The target is a DUF370 domain-containing protein from Chloroflexota, possibly just one domain of it: MDQLWLGYDGLTVRYADVAVILHYHPSLDARIIRAYGRVPTNVRTIVVTGEGVYLPSSWSIDHLRQRLRYWRGARA

The starting binder is an antibody Fv: VH: QVQLVESGGGVVQPGRSLRLSCAASGFTFRDLQMHWVRQAPGKGLEWVAVIYAYSSSKSYIESVKGRFTISRDNSKNTLYLQMNSLRVEDTAVYYCALEGFTSKESLMNWGQGTLVTVSS VL: DVVMTQSPLSLAVTLGQPASISCRSTQSLVDSDGDIELNWFQQRPGQSPRRLIYKGSKRDSGVPDRFSGSESGTDFTLKISRVEAEDVGLYYCMQNLKNPITFGQGTKVEIK

Numbering is sequential along each chain. Binder residues are marked HC (heavy chain) or LC (light chain), and unmarked residues belong to the target. All structures and binding outcomes here are computed from modeled complexes, not measured.

The site has a helical stretch and a neighboring strand surface. At the start, acidic residues of LC CDR1 face the helical R31 and R34, while HC CDR2 covers A35 to G37 and reaches the hydrophobic V13, V53 and L55. HC CDR1 lies near R14 and E51.

The first variant, R to E at HC position 30, is predicted to be an affinity-reducing change. HC R30 sits near the like-charged R14, so reversing its charge looks reasonable, but the variant cannot be placed reliably on the target. The nearby acids D17 and E51 may repel glutamate. The starting design remains the running best.

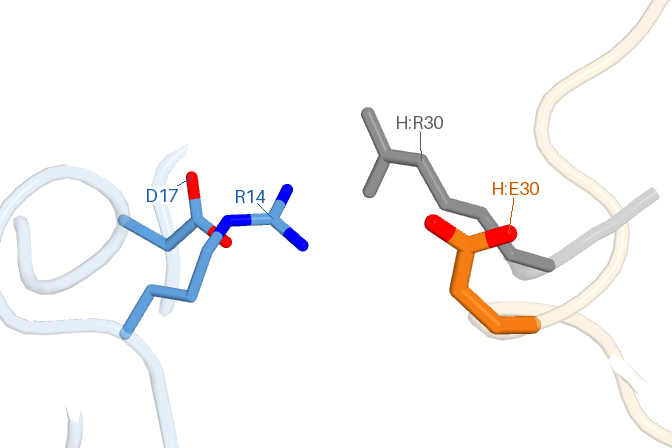
R to E at HC position 30 near R14 and D17, with the old side chain gray, the new one orange and target residues blue. Dashes in these pictures mark polar contacts in a single prediction; the discussion ignores those that don't recur across predictions.

Combining Y to F at HC position 52 with Y to L at HC position 54 loses predicted affinity. These CDR2 tyrosines cover R34 through G37 and the hydrophobic patch, respectively. Without them no dependable complex emerges, though neither mutation can be blamed individually.

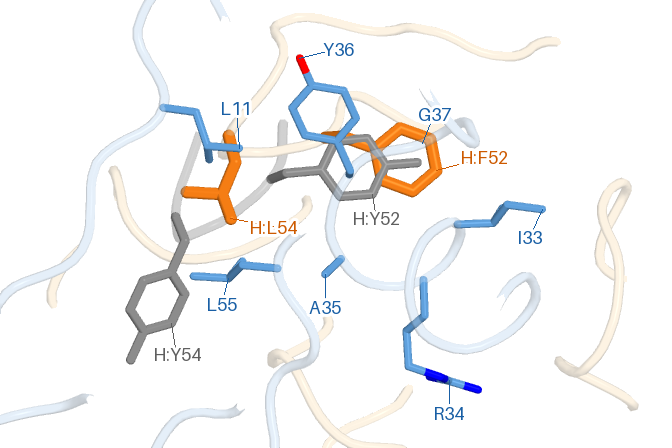
Y to F at HC position 52 and Y to L at HC position 54, with L11, I33 to G37 and L55.

By the model's reckoning, Y to I at HC position 54 gives a weaker binder than the running best. Tyrosine rests against V13, V53 and L55, and isoleucine may be too short to replace it. The variant's placement is too uncertain to confirm this.

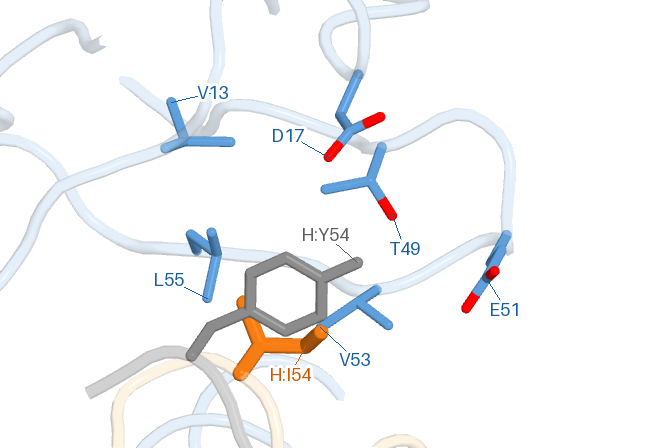
Y to I at HC position 54, with V13, V53 and L55.

D to I at HC position 31 makes predicted binding much stronger. Aspartate holds a negative charge close to E51, whereas isoleucine lies against that residue, probably relieving repulsion. HC R30 also gains a salt bridge to D17, while HC S57 loses its packing against Y36. This variant becomes the running best.

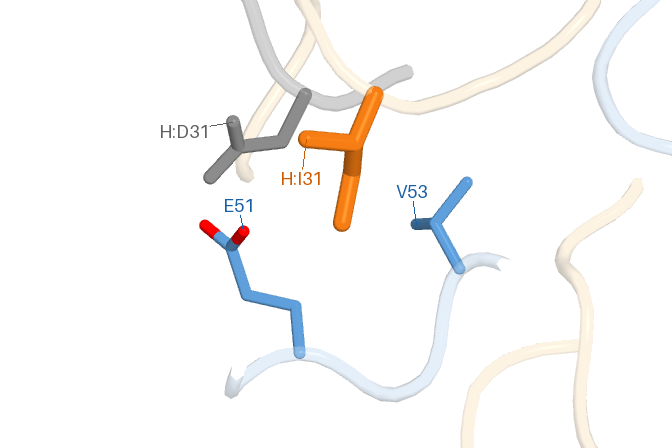
D to I at HC position 31, beside E51 and V53.

In the modeled complex, D to E at LC position 33 is an affinity-enhancing change. Both acids pair with R31, but glutamate also nestles against it, plausibly thanks to its extra methylene. Although the HC R30 bridge to D17 and the HC Y52 contact with R34 disappear, the mutation is carried forward.

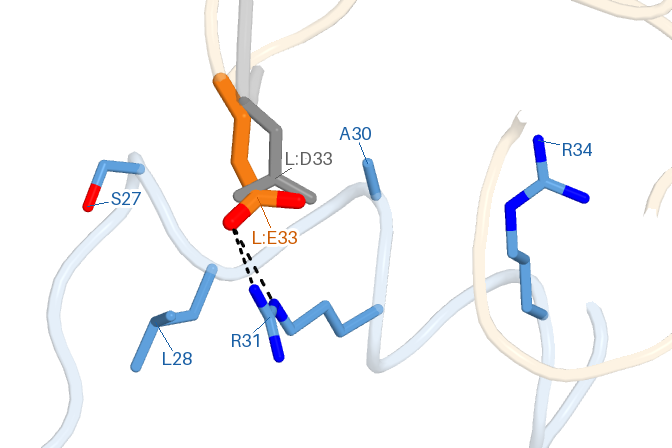
D to E at LC position 33, with A30, R31 and R34.

The variant with Q to D at HC position 33 is expected to lose a great deal of affinity. Glutamine hydrogen-bonds to the backbone of R34, and the variant has no trustworthy placement. Aspartate is shorter and lacks the amide's hydrogen-bond donor, either of which could matter.

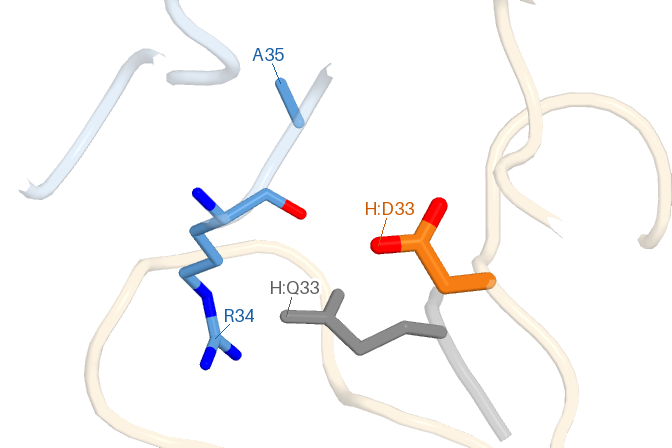
Q to D at HC position 33, near R34 and A35.

Tried on the current running best, Y to I at HC position 54 is computed to give a far weaker binder. Isoleucine still touches V53 and L55 but gives up A35. HC S55 loses its hydrogen bond to the Y36 backbone, while HC S57 gains one and HC Y52 picks up R34 and A35. The ring's value may lie in spanning helix and strand.

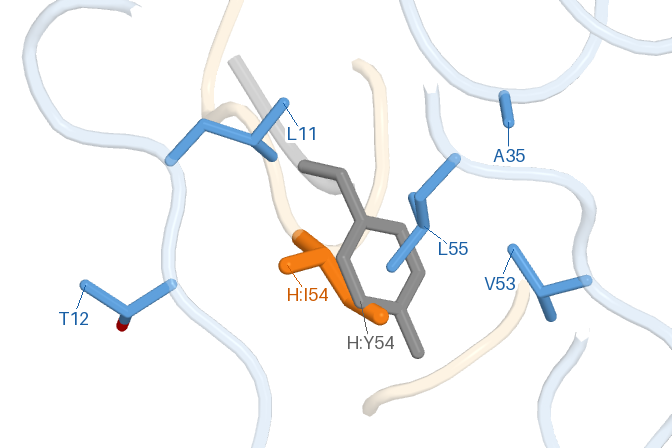
Y to I at HC position 54, with L11, A35, V53 and L55.

Y to M at HC position 52 makes modeled binding much weaker. Methionine meets Y36 and G37 just as tyrosine does, so the local contacts do not explain the drop. Elsewhere, HC S55 and HC S57 lose their hydrogen bonds to Y36 and R38, and HC R30 trades E51 for D17 and R14. Perhaps the rigid ring supports the surrounding loop.

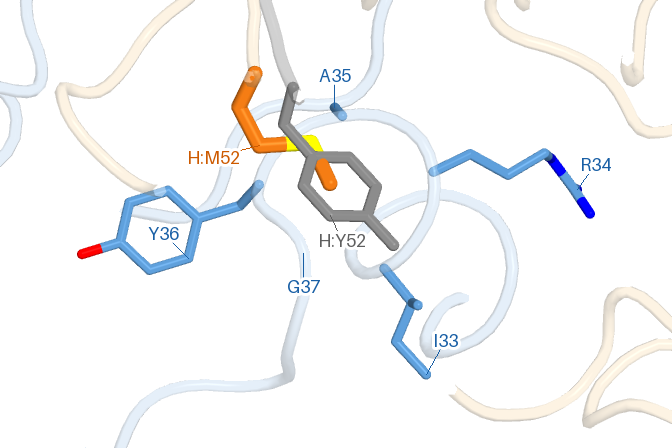
Y to M at HC position 52, along I33 to G37.

I to L at HC position 31 is an affinity-reducing change in the prediction. Leucine also rests on E51, but the salt bridge from HC R30 to E51, present in the running best, is lost as HC Y52 regains R34. With size and hydrophobicity so similar, the branching of the side chain seems to matter.

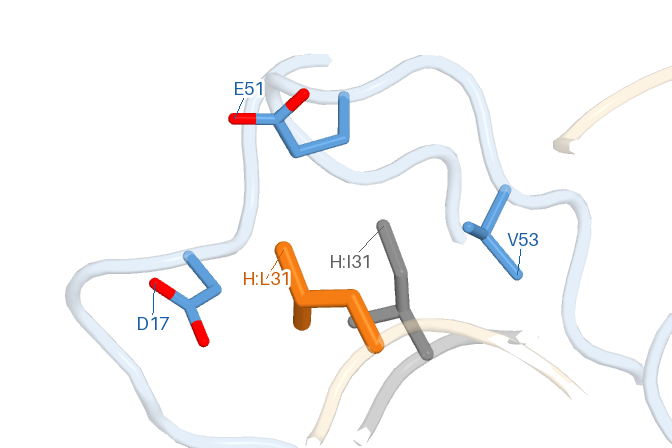
I to L at HC position 31, with D17, E51 and V53.

With D to I at LC position 31, the binder loses much of its predicted affinity. Aspartate touches A30, and the variant does not settle into a reliable complex. That contact alone explains little, though a small acid may suit the vicinity of R31 and R34.

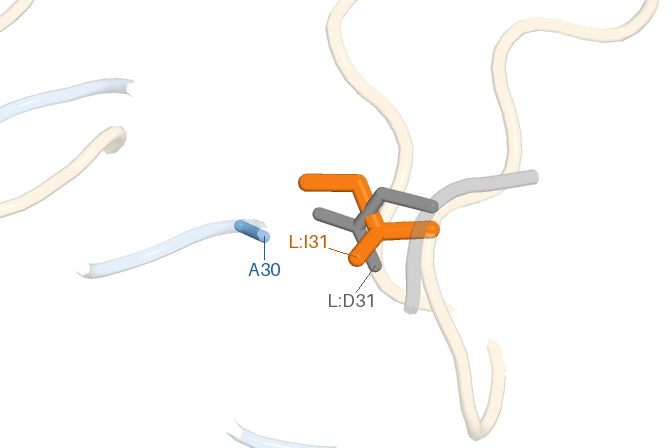
D to I at LC position 31, beside A30.

D to L at LC position 31 together with E to K at LC position 37 is modeled as a far weaker binder than the running best. The binder shifts, leucine touches A30, R31 and R34, and LC S32 leaves S27 for R31. Lysine replaces a salt bridge to R34 with a like-charge approach. Repulsion is a plausible cause, but the two mutations are not separated.

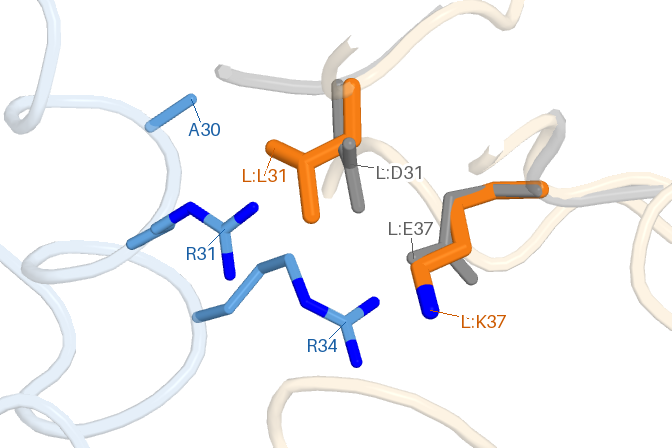
D to L at LC position 31 and E to K at LC position 37 near A30, R31 and R34, with the old binder overlaid on the new pose.

L to S at HC position 32 plus A to P at HC position 53 makes predicted binding stronger. HC position 32 has no persistent target contact before or after, while proline sits against A35, which alanine only grazes. Closer packing or a stiffer CDR2 could help, as could an indirect effect of serine. Both mutations enter the running best.

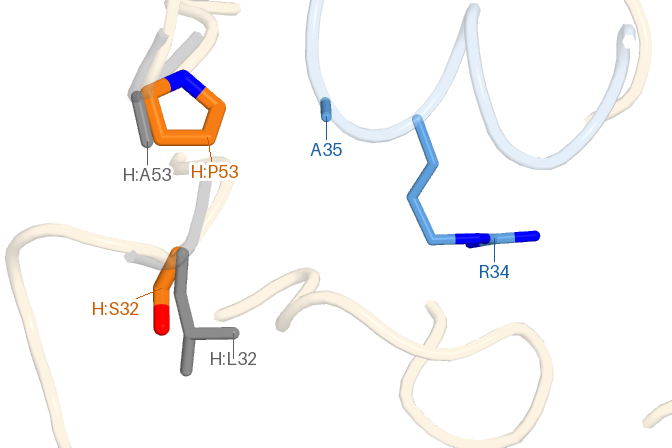
L to S at HC position 32 and A to P at HC position 53, with R34 and A35.

Q to D at HC position 33 with S to L at HC position 55 is computed to be a strongly affinity-reducing change. The original side chains hydrogen-bond to the backbone at R34 and Y36, and the variant's placement is unreliable. The aspartate already fares badly alone, so leucine's share is unknown.

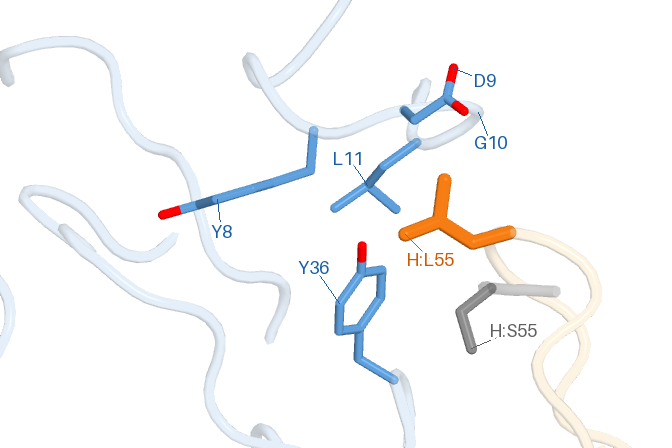
S to L at HC position 55 near Y8 to L11 and Y36, with the variant overlaid on the earlier design's pose.

The variant with F to H at HC position 101 gains predicted affinity. In CDR3, phenylalanine lies against E51 and V53. Histidine keeps the V53 contact and hydrogen-bonds to the E51 backbone, while HC E99 gains packing against R34. A polar ring appears to suit this partly hydrophobic, partly polar spot, and the mutation is kept.

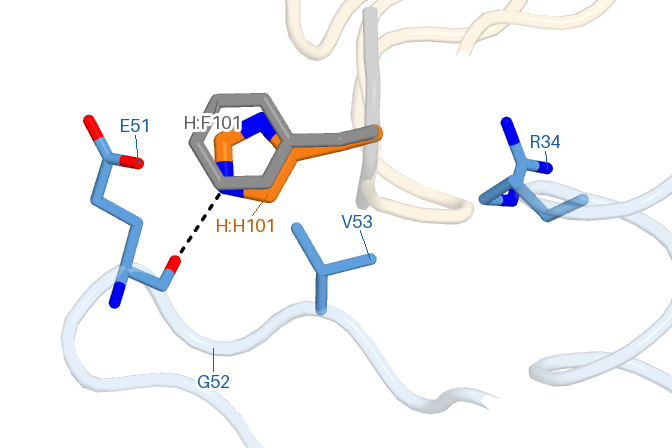
F to H at HC position 101, with R34, E51, G52 and V53.

By the model's estimate, N to V at LC position 99 gives about as good a binder as the running best. Neither residue at this CDR3 position consistently reaches the target, which fits the result. Asparagine stays.

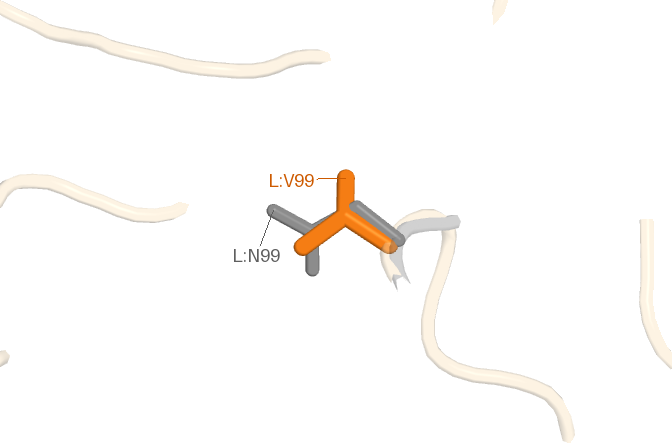
N to V at LC position 99, with no target residue close enough to draw.

R to K at HC position 30 with I to E at HC position 31 makes expected binding much weaker. Lysine pairs with D17 where arginine pairs with E51. Glutamate retains isoleucine's contacts with E51 and V53 and hydrogen-bonds to T49, but brings negative charge close to D17. HC Y54 also loses its packing on A35. An acid again seems ill-suited here, although lysine may contribute.

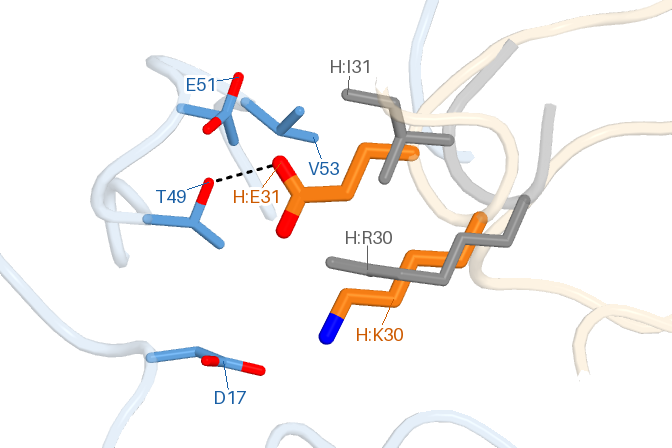
R to K at HC position 30 and I to E at HC position 31, with D17, T49, E51 and V53.

E to N at HC position 99 is predicted to be roughly affinity-neutral. This CDR3 glutamate lies against R34 and forms a salt bridge with it, whereas asparagine makes no lasting contact. The bridge may only just repay the cost of stripping water from its charges. The running best keeps glutamate.

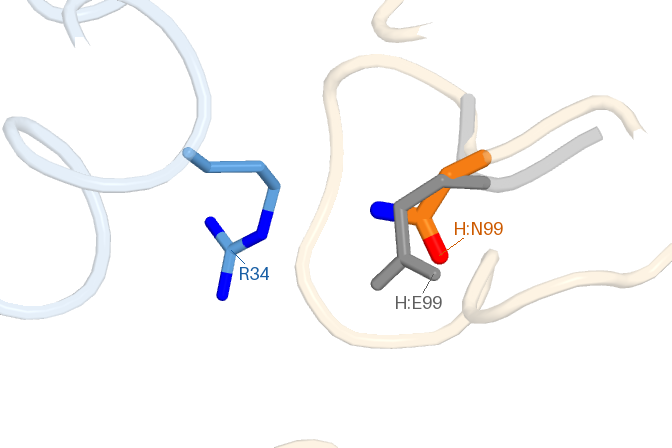
E to N at HC position 99, beside R34.

The variant with M to E at HC position 108 loses modeled affinity. Neither side chain steadily touches the target, but HC E99 loses its packing against R34. The new charge may disturb CDR3 indirectly.

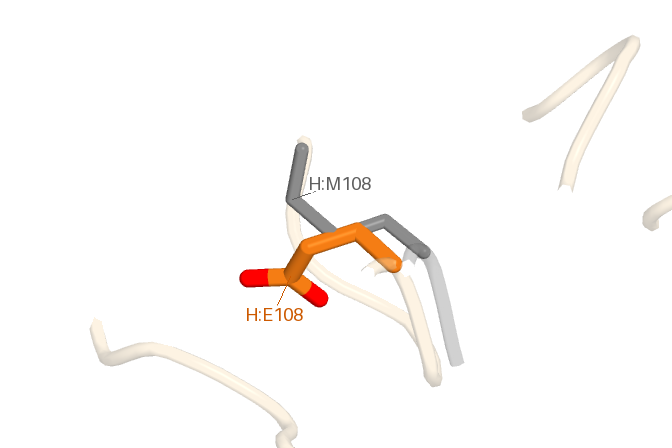
M to E at HC position 108, with no target residue close enough to draw.

The best design overall carries D to I at HC position 31, L to S at HC position 32, A to P at HC position 53, F to H at HC position 101 and D to E at LC position 33. Its interface is modeled with confidence, and it is predicted to bind far better than the start.

Its sequence is: VH: QVQLVESGGGVVQPGRSLRLSCAASGFTFRISQMHWVRQAPGKGLEWVAVIYPYSSSKSYIESVKGRFTISRDNSKNTLYLQMNSLRVEDTAVYYCALEGHTSKESLMNWGQGTLVTVSS VL: DVVMTQSPLSLAVTLGQPASISCRSTQSLVDSEGDIELNWFQQRPGQSPRRLIYKGSKRDSGVPDRFSGSESGTDFTLKISRVEAEDVGLYYCMQNLKNPITFGQGTKVEIK

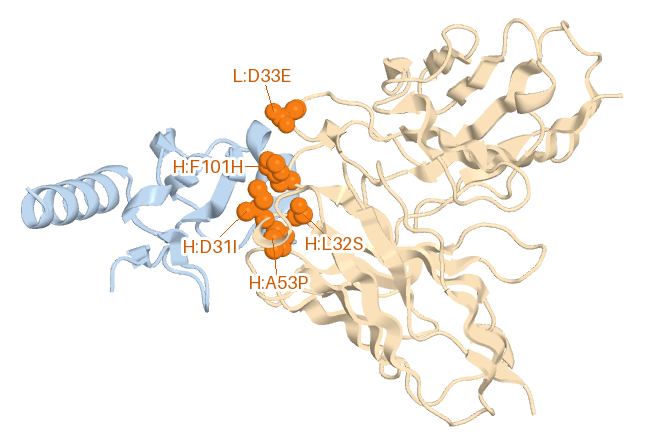
The whole final complex, with the target pale blue, the binder pale orange and side chains that differ from the start as orange spheres.

On the strand side of this target, the predictions favor isoleucine at HC position 31, ahead of leucine or an acid, and histidine at HC position 101, both beside E51 and V53. HC R30 supplies a positive partner for E51. In the center, they favor tyrosines at HC positions 52 and 54, HC P53 together with HC S32, and HC Q33 reaching the R34 backbone. HC S55 and HC S57 add hydrogen bonds, though neither is tested alone. Along the helix, they favor aspartate at LC position 31 and glutamate at LC position 33, the latter paired with R31.

The predictions argue against acids at HC positions 30, 31, 33 and 108, against swapping the HC CDR2 tyrosines for nonaromatic side chains, and, less certainly, against positive charge beside R34.